Tuning a nanobody against a putative endonuclease

The target, a putative endonuclease from Bacteroidota: MKTLGTHNYYVYILTNKYKTVLYTGVTNDLKKRLYWHQNPEAIDKNFTFRYKCFFLIYFELFADIDTAIAREKQIKGWIRSKKDNLINEFNPKWKFLNDEI

The starting binder, a nanobody: QVQLVESGGGLVQAGGTLKLSCAASGSISSFNVLAWYRQAPGKQRELVASIPAGILTYYADSVKGRFTISKDNAENTLYLRMNSLKPEDTAVYYCKASRPLPGGMYYYWGQGTQVTVSS

Here is the predicted structure of the unmutated complex.
């Protein structure tokens, strides 16, 4: 996985198999976080497990945690069409990127 | 404040090859997406190829197998190698970079370089 510096923070978007539900998150370890989404401790309270949002379709890299958190909050507040536009520029075919990282 | 400058365009016969360069005034390793777009006369600007997150590659169906996008972080330069050029590839080609910063995603565009493919 490519990094930008001494600290790596990721803002990412997951979707379900049918690409109908989106989840936005932030982490310092994207591979570990993707595994956790598929294997949560409390499955009845975990959004991504409940809605099968296991598929990575977008991510951004940050060296600074405060910037990453601010970006994640910004994206979470967007309507679906704005999130779609962001994803379309990054990943026009909406491929599942889990094995690419 | 990043500047992008394209070069390498020109007139070429169908079947020919060109290599476009996009020199950045700063480090390209900090950009979330590096991309080439093109705009033909009377048409909307369209995505040709990109390097999302510095490790992925995307190609529009119309250029897949003929064009190759690449970058050189040490030289801060993005490239587009275009083989088997067709008249429909005629367009102004633009370099684009995107970077998430406080306040949102910031986009930077070059001024473009003309590619003309003659029959």
């Amino acid at each position: 996985m490519k990094t930008l510096g001494t600290h790596n923070y990721y803002v990412y978007i997951l979707t379900n198999k049918y690409k109908t539900v989106l989840y936005t998150g932030v982490t310092n370890d994207l591979k570990k976080r993707l595994y956790w989404h598929q294997n949560p401790e409390a499955i009845d309270k975990n959004f991504t497990f409940r809605y099968k949002c296991f598929f990575l379709i977008y991510f951004e890299l940050f060296a600074d945690i405060d910037t990453a958190i601010a970006r994640e909050k910004q994206i979470k507040g967007w309507i679906r069409s704005k999130k779609d536009n962001l994803i379309n520029e990054f990943n026009p075919k909406w491929k599942f990127l889990n094995d690419e990282i | 404040q990043v500047q992008l400058v394209e070069s390498g365009g020109g007139l070429v016969q169908a079947g020919g090859t060109l290599k476009l360069s996009c020199a950045a005034s700063g480090s390209i390793s900090s950009f979330n997406v590096l991309a080439w777009y093109r705009q033909a006369p009377g048409k909307q600007r369209e995505l040709v190829a990109s390097i999302p997150a510095g490790i992925l590659t995307y190609y529009a169906d119309s250029v897949k197998g003929r064009f190759t996008i690449s970058k050189d972080n040490a030289e801060n330069t993005l490239y587009l190698r275009m083989n088997s050029l067709k008249p429909e590839d005629t367009a102004v080609y633009y370099c684009k970079a995107s970077r998430p910063l406080p306040g949102g995603m910031y986009y930077y565009w070059g001024q473009g370089t003309q590619v003309t493919v003659s029959s």

The site spans the target's strand from Tyr58 to Phe62, a helix carrying Glu89 and Phe90, and nearby loops. The binder's CDR1 and CDR2 loops gather around Phe90, while CDR3 reaches Glu60, Phe62 and Glu89. Each chain is numbered sequentially, without an antibody numbering scheme.

All structures and binding changes here come from computer predictions, not measurements. Each trial mutates the reference, meaning the best binder so far.

1. Does changing alanine 53 to isoleucine enhance binding? This CDR2 alanine rests against the target's Phe59 and Phe90. Yes, predicted binding improves, and the variant becomes the reference. Ile53 packs on the target's Leu61 instead, while the binder's Ile55 gains contact with the target's Phe90, Leu97 and Glu100. The larger hydrophobic side chain probably helps seat the loop on this nonpolar patch.

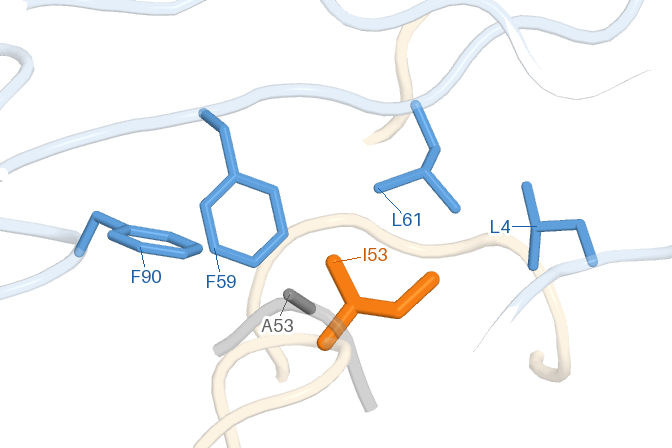
Alanine 53 to isoleucine, with the old side chain gray, the new one orange, and the target's Leu4, Phe59, Leu61 and Phe90 blue. Only one of the repeated predictions is pictured each time, with dashes for its possible hydrogen bonds; the discussion ignores those that don't recur across predictions.

2. What word describes the effect of isoleucine 53 to methionine together with methionine 105 to isoleucine? Ile53 touches the target's Leu61, and Met105 in CDR3 touches its Glu60. Decline, and the predicted drop is large. No reliable bound arrangement emerges. Both mutations stay hydrophobic, so shape may be the problem, but neither can be blamed individually.

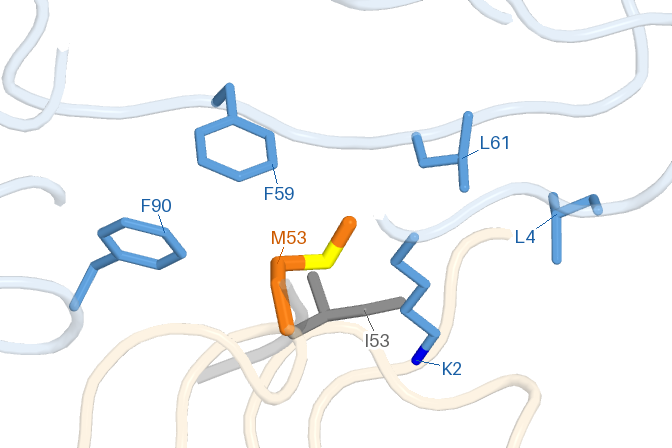
Isoleucine 53 to methionine, near the target's Lys2, Leu4, Phe59, Leu61 and Phe90.

3. Would isoleucine 53 to glutamate, paired with glycine 103 to phenylalanine, improve, impair or maintain binding? Ile53 lies on the target's Leu61, while Gly103 in CDR3 only grazes its Gln74. The pair likely impairs it severely, and the complex cannot be modelled with confidence. A charge on the nonpolar patch could be costly, as could a bulky ring replacing a flexible glycine.

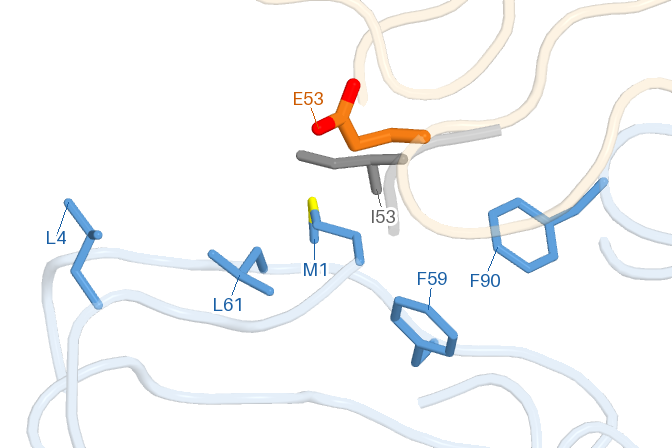
Isoleucine 53 to glutamate, near the target's Met1, Leu4, Phe59, Leu61 and Phe90.

4. What does proline 102 to arginine do to the strength of the complex? This CDR3 proline just brushes the target's Thr67. It strengthens the complex in the prediction, and the mutation is kept. Arg102 has no consistent partner here, so its own contacts do not explain the gain. The binder's Val33 and Ser98 now engage the target's Glu89, and its Pro100 regains the target's Glu60, suggesting that removing the proline lets the loop settle differently.

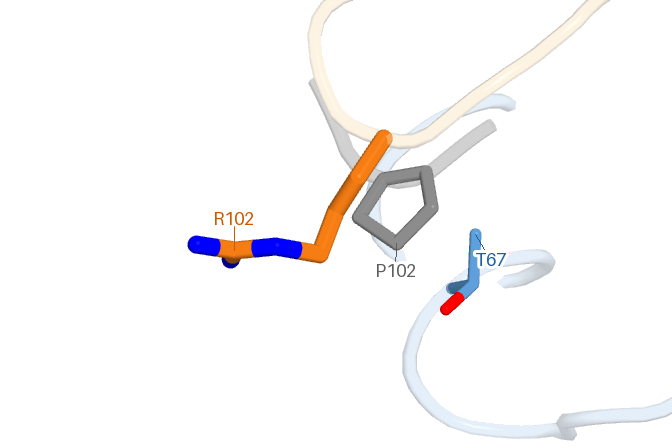
Proline 102 to arginine, beside the target's Thr67.

5. Would proline 100 to isoleucine make the binder better? This CDR3 residue sits against the target's Glu60 and Phe62. Probably not; predicted binding looks unchanged, and the reference stands. Ile100 touches the same residues, although the binder's Asn32 loses its contacts with the target's Tyr58 and Phe90. Either nonpolar side chain seems adequate here.

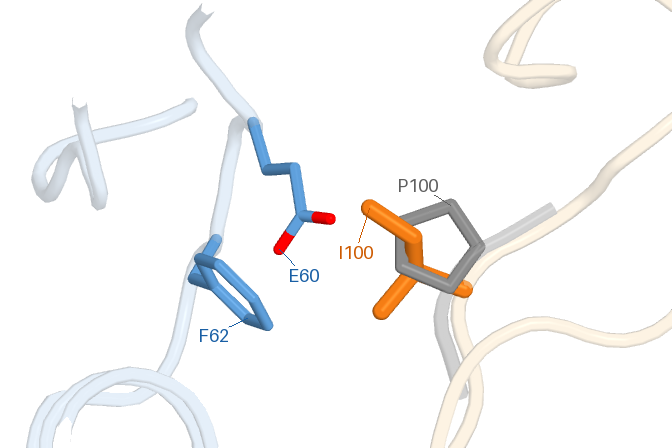
Proline 100 to isoleucine, beside the target's Glu60 and Phe62.

6. With valine 33 to tyrosine, would the binder lose its grip? This CDR1 valine packs against the target's Glu89 and Phe90. Yes, its predicted grip loosens greatly. Tyr33 keeps both contacts and adds a hydrogen bond to the Glu89 backbone, but the binder's Asn32 loses the target's Tyr58 and Phe90, and its Leu47 leaves the target's Pro92. The ring may be too large to fit without displacing its neighbors.

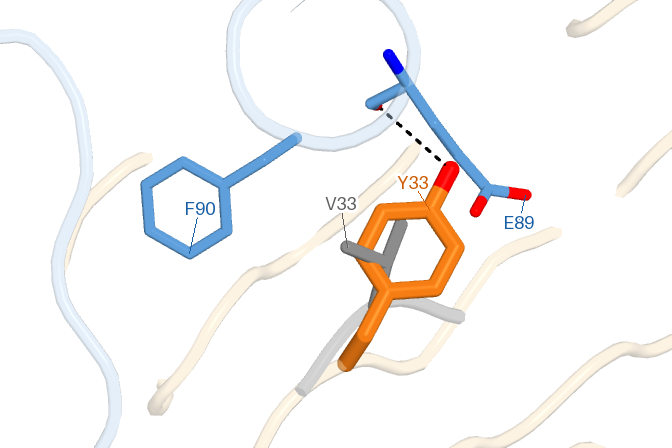
Valine 33 to tyrosine, beside the target's Glu89 and Phe90.

7. Does proline 52 to leucine, combined with tyrosine 107 to lysine, enhance binding? Pro52 in CDR2 leans on the target's Phe90, and Tyr107 in CDR3 on its Glu89. No, predicted binding falls sharply, with no dependable placement of the binder. Losing the rigid proline might reshape CDR2, and lysine might not replace the aromatic packing despite its complementary charge. The two effects cannot be separated.

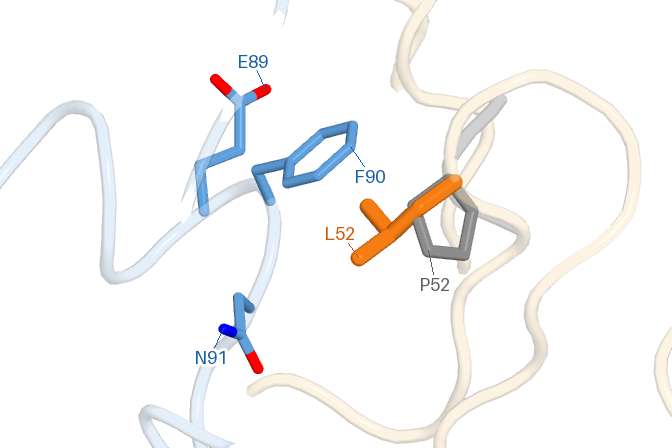
Proline 52 to leucine, with the variant laid onto the earlier design's pose near the target's Glu89, Phe90 and Asn91.

8. What follows from asparagine 32 to glutamine? This CDR1 asparagine hydrogen-bonds to the target's Tyr58 and touches its Phe90. Improvement, according to the prediction, and this becomes the reference. Gln32 preserves both interactions, adds a hydrogen bond to the backbone of the target's Phe59, and packs on its Glu60. One extra carbon apparently brings the amide within reach of the strand's backbone.

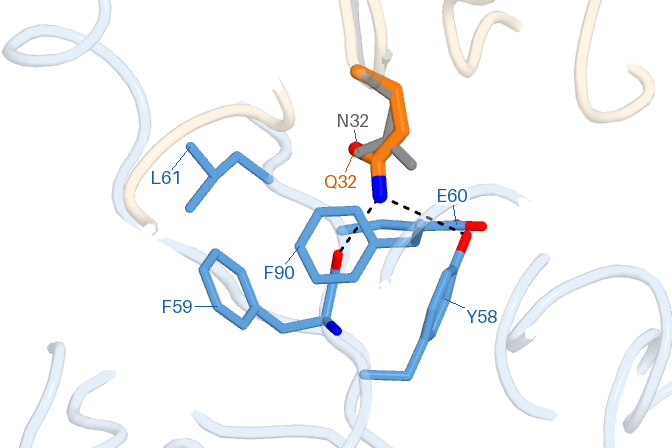
Asparagine 32 to glutamine, among the target's Tyr58, Phe59, Glu60, Leu61 and Phe90.

9. Is isoleucine 53 to tryptophan likely to improve, impair or maintain binding? The isoleucine contacts the target's Leu61. It likely impairs binding, so isoleucine stays. Trp53 spreads across the target's Lys2, Phe59, Leu61 and Phe90, yet the binder's Gln32, Val33 and Leu47 lose their packing on the target's Glu60, Glu89 and Pro92, respectively. The big ring seems to win local contact by shifting the rest of the interface.

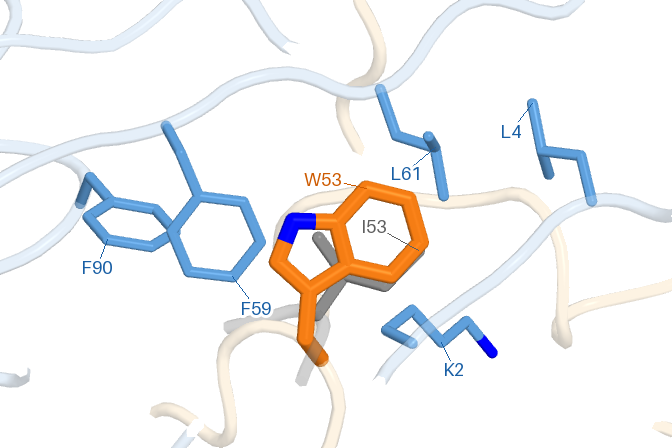
Isoleucine 53 to tryptophan, among the target's Lys2, Leu4, Phe59, Leu61 and Phe90.

10. What do glycine 54 to leucine and lysine 96 to arginine together do to the complex? Gly54 in CDR2 hardly reaches the target's Phe59 and Glu100, while Lys96 forms a salt bridge with its Glu89. They strengthen the modelled complex, and both are carried forward. Leu54 packs on the target's Lys2, Thr3, Phe59 and Leu61, Arg96 retains the salt bridge, and the binder's Gly103 backbone hydrogen-bonds to the target's Gln74. Filling the space beside glycine is a plausible benefit, though this trial cannot divide the credit.

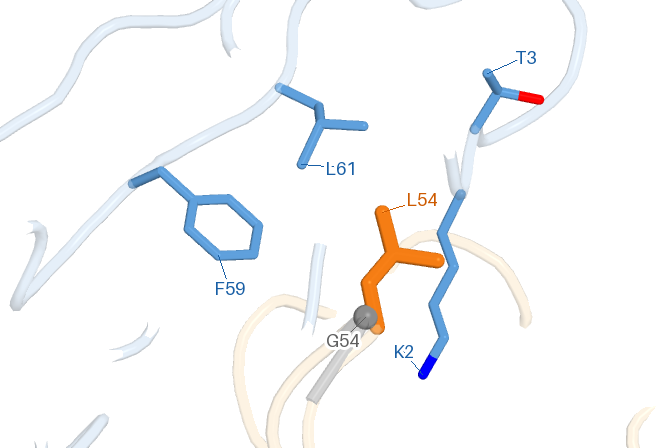
Glycine 54 to leucine, among the target's Lys2, Thr3, Phe59 and Leu61.

11. Would proline 52 to methionine make a better binder? The proline rests on the target's Phe90. Probably not; it looks far worse in the prediction. Met52 contacts the target's Phe59 instead, the binder's Ile55 also leaves Phe90, and its Gln32 loses the hydrogen bond to the target's Tyr58. Proline's compact ring probably holds CDR2 in shape, which would also fit trial 7.

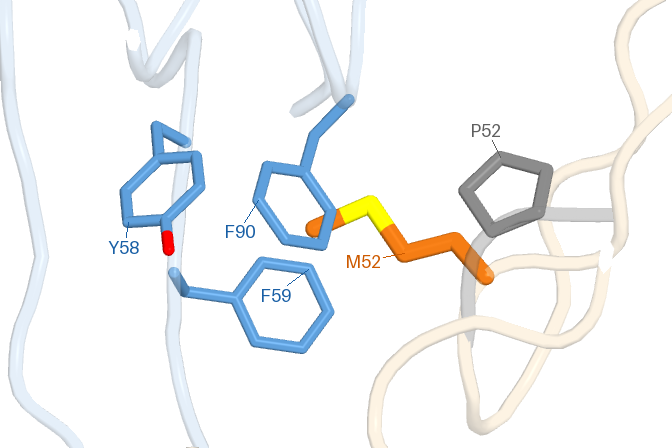
Proline 52 to methionine, near the target's Tyr58, Phe59 and Phe90.

12. Would glutamine 32 to methionine loosen the binder's grip? The glutamine hydrogen-bonds to the target's Tyr58 and Phe59 backbone and packs on its Glu60 and Phe90. Yes, the computed grip is much looser. Met32 lies along the target's Phe59, Glu60 and Leu61 but makes neither hydrogen bond. Since the side chains are similar in length, the missing amide is the likely cause.

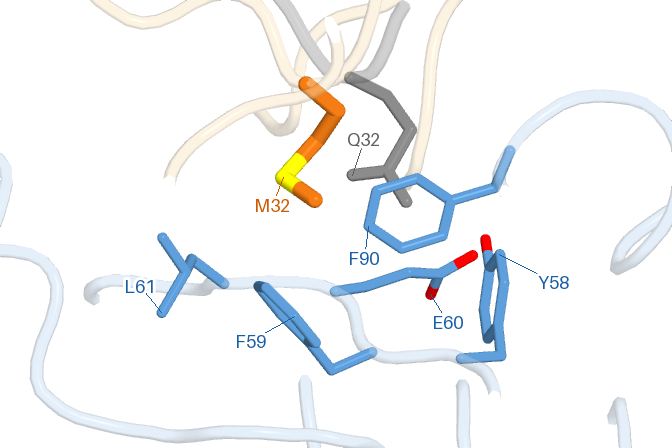
Glutamine 32 to methionine, among the target's Tyr58, Phe59, Glu60, Leu61 and Phe90.

13. Does leucine 54 to serine enhance binding? The leucine covers the target's Lys2, Thr3, Phe59 and Leu61. No, it reduces predicted binding. Ser54 keeps only Lys2 and Phe59, and the binder's Ile53 loses the target's Leu4. With Arg96 still present, this suggests that leucine itself contributes, probably by covering surface that a short side chain cannot.

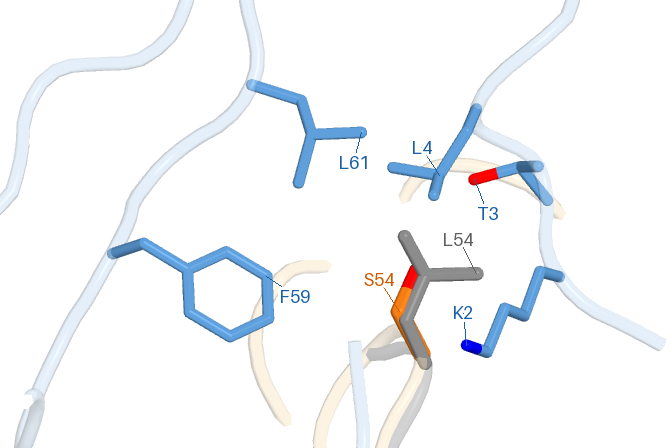
Leucine 54 to serine, near the target's Lys2, Thr3, Leu4, Phe59 and Leu61.

14. Which word sums up the effect of leucine 56 to tyrosine? This CDR2 leucine packs on the target's Glu100 and hydrogen-bonds to it through its own backbone. None: predicted binding is about the same, and leucine stays. Tyr56 hydrogen-bonds to the target's Asn91 and Lys93 backbone and packs along that loop as far as Leu97. However, the Glu100 contacts go, as does the salt bridge from the binder's Asp61 to Lys93, so gains and losses may cancel.

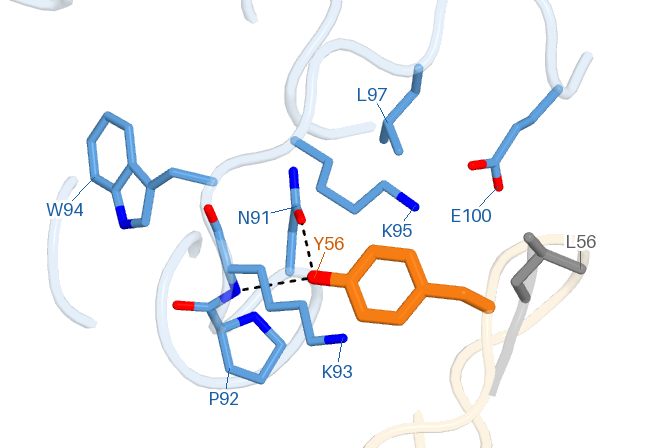
Leucine 56 to tyrosine, beside the target's Asn91, Pro92, Lys93, Trp94, Lys95, Leu97 and Glu100.

15. Should valine 33 to leucine improve, impair or maintain binding? The valine touches the target's Glu89 and Phe90. It likely maintains binding, leaving the reference as it is. Leu33 keeps Glu89 but not Phe90, while the binder's Tyr37 and Tyr107 gain hydrogen bonds to the target's Glu89 and Arg71, respectively. The position seems to absorb a modest enlargement, though not the tyrosine ring.

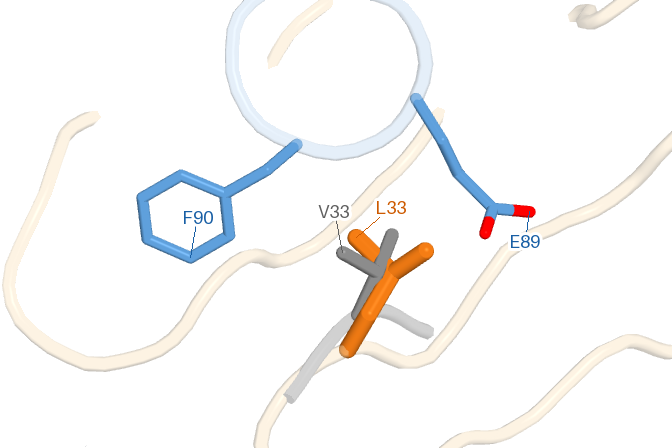
Valine 33 to leucine, beside the target's Glu89 and Phe90.

16. What does isoleucine 55 to threonine do to the strength of the complex? This CDR2 isoleucine contacts the target's Phe59, Phe90, Leu97 and Glu100. Nothing notable is predicted, and the mutation is not adopted. Thr55 holds only the phenylalanines, and the binder's Leu56 loses its backbone hydrogen bond to Glu100. The contacts toward Leu97 and Glu100 may therefore add little.

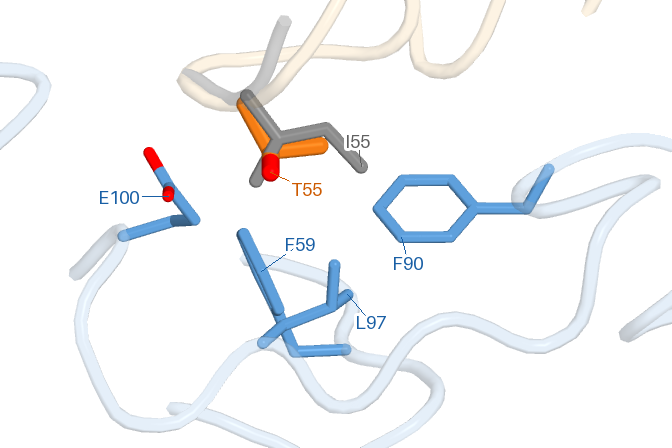
Isoleucine 55 to threonine, near the target's Phe59, Phe90, Leu97 and Glu100.

17. Would glutamine 32 to arginine make the binder better? The glutamine bonds to the target's Tyr58 and Phe59 backbone while touching its Glu60 and Phe90. Probably not; predicted binding is far worse, and no convincing complex forms. Although Glu60 offers an opposite charge, arginine is longer and cannot accept hydrogen bonds as an amide does, so it probably fits this spot poorly.

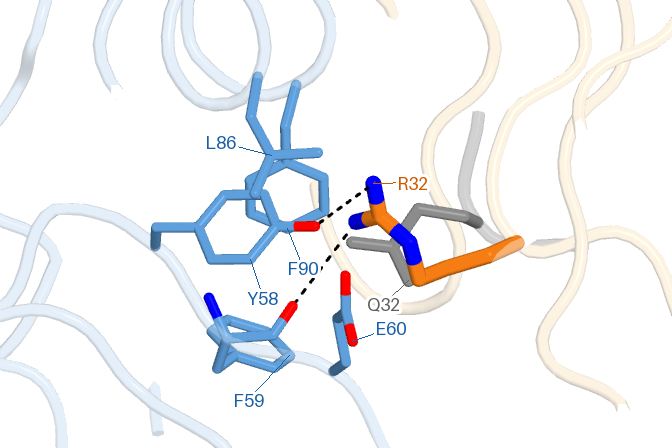
Glutamine 32 to arginine, near the target's Tyr58, Phe59, Glu60, Leu86 and Phe90.

18. With serine 29 to leucine, would the binder lose its hold? This CDR1 serine makes only glancing contact with the target's Leu4. No, the predicted hold stays about the same, and serine is retained. Leu29 comes no more fully into contact, suggesting that the position is too peripheral for added hydrophobicity to help.

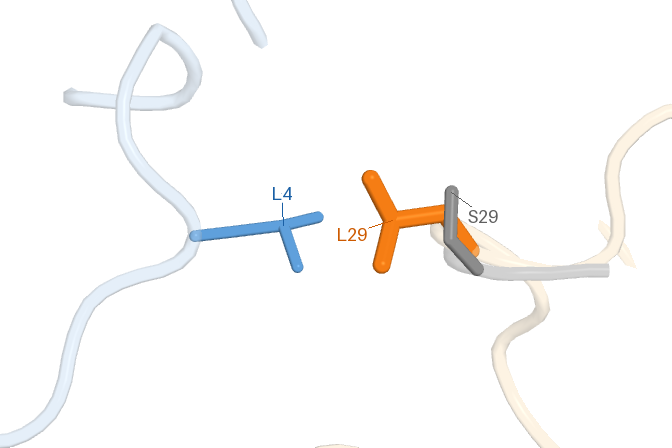
Serine 29 to leucine, near the target's Leu4.

19. Does leucine 54 to valine enhance binding? The leucine packs against the target's Lys2, Thr3, Phe59 and Leu61. No, predicted binding drops steeply. Like serine, Val54 reaches only Lys2 and Phe59. The binder's Ile53 also loses the target's Leu61, and its Gln32 loses the hydrogen bond to the target's Tyr58. Hydrophobicity alone seems insufficient: valine lacks leucine's reach, and its branching beside the backbone may strain a position that began as glycine.

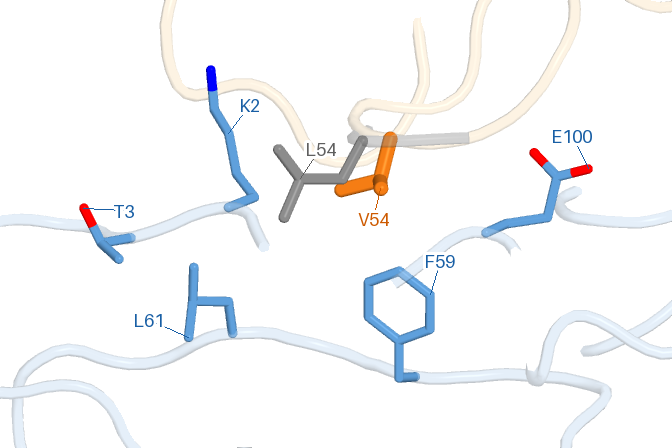
Leucine 54 to valine, near the target's Lys2, Thr3, Phe59, Leu61 and Glu100.

The best design overall comes from trial 10: QVQLVESGGGLVQAGGTLKLSCAASGSISSFQVLAWYRQAPGKQRELVASIPILILTYYADSVKGRFTISKDNAENTLYLRMNSLKPEDTAVYYCRASRPLRGGMYYYWGQGTQVTVSS

It carries Gln32, Ile53, Leu54, Arg96 and Arg102, and is predicted to bind far better than the starting nanobody, with a confidently modelled interface. In this complex, Arg102 forms a salt bridge with the target's Asp64 and a hydrogen bond with its Thr67.

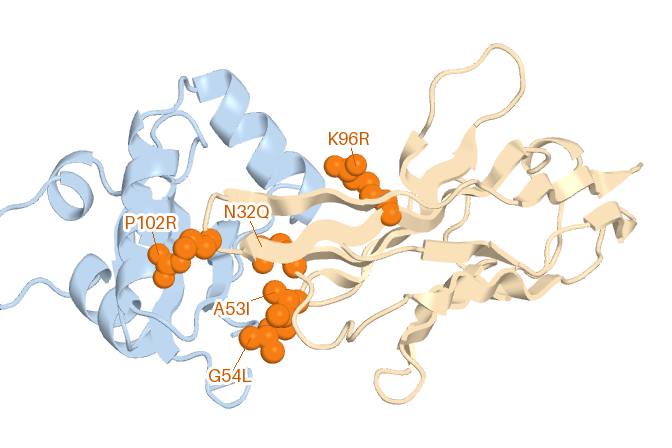
The whole final complex, with the target pale blue, the binder pale orange, and side chains that differ from the start as orange spheres.

The predictions favor a binder that covers the target's Phe59, Leu61 and Phe90 with well-fitted aliphatic side chains from CDR2: proline at 52, isoleucine at 53 and leucine at 54. They favor a neutral amide at binder position 32, preferably glutamine, which reaches both the target's Tyr58 and its Phe59 backbone. Beside the target's Glu89, valine or leucine suits position 33, and a positive residue at 96 keeps the salt bridge. Arginine is preferred to proline at 102, while binder positions 29, 55, 56 and 100 tolerate the substitutions tried without gaining from them.

The same predictions argue against large aromatic rings at binder positions 33 and 53, replacing the proline at 52, shortening the leucine at 54, and exchanging the amide at 32 for methionine or arginine. They favor additions that leave neighboring contacts in place over side chains that simply touch more of the target.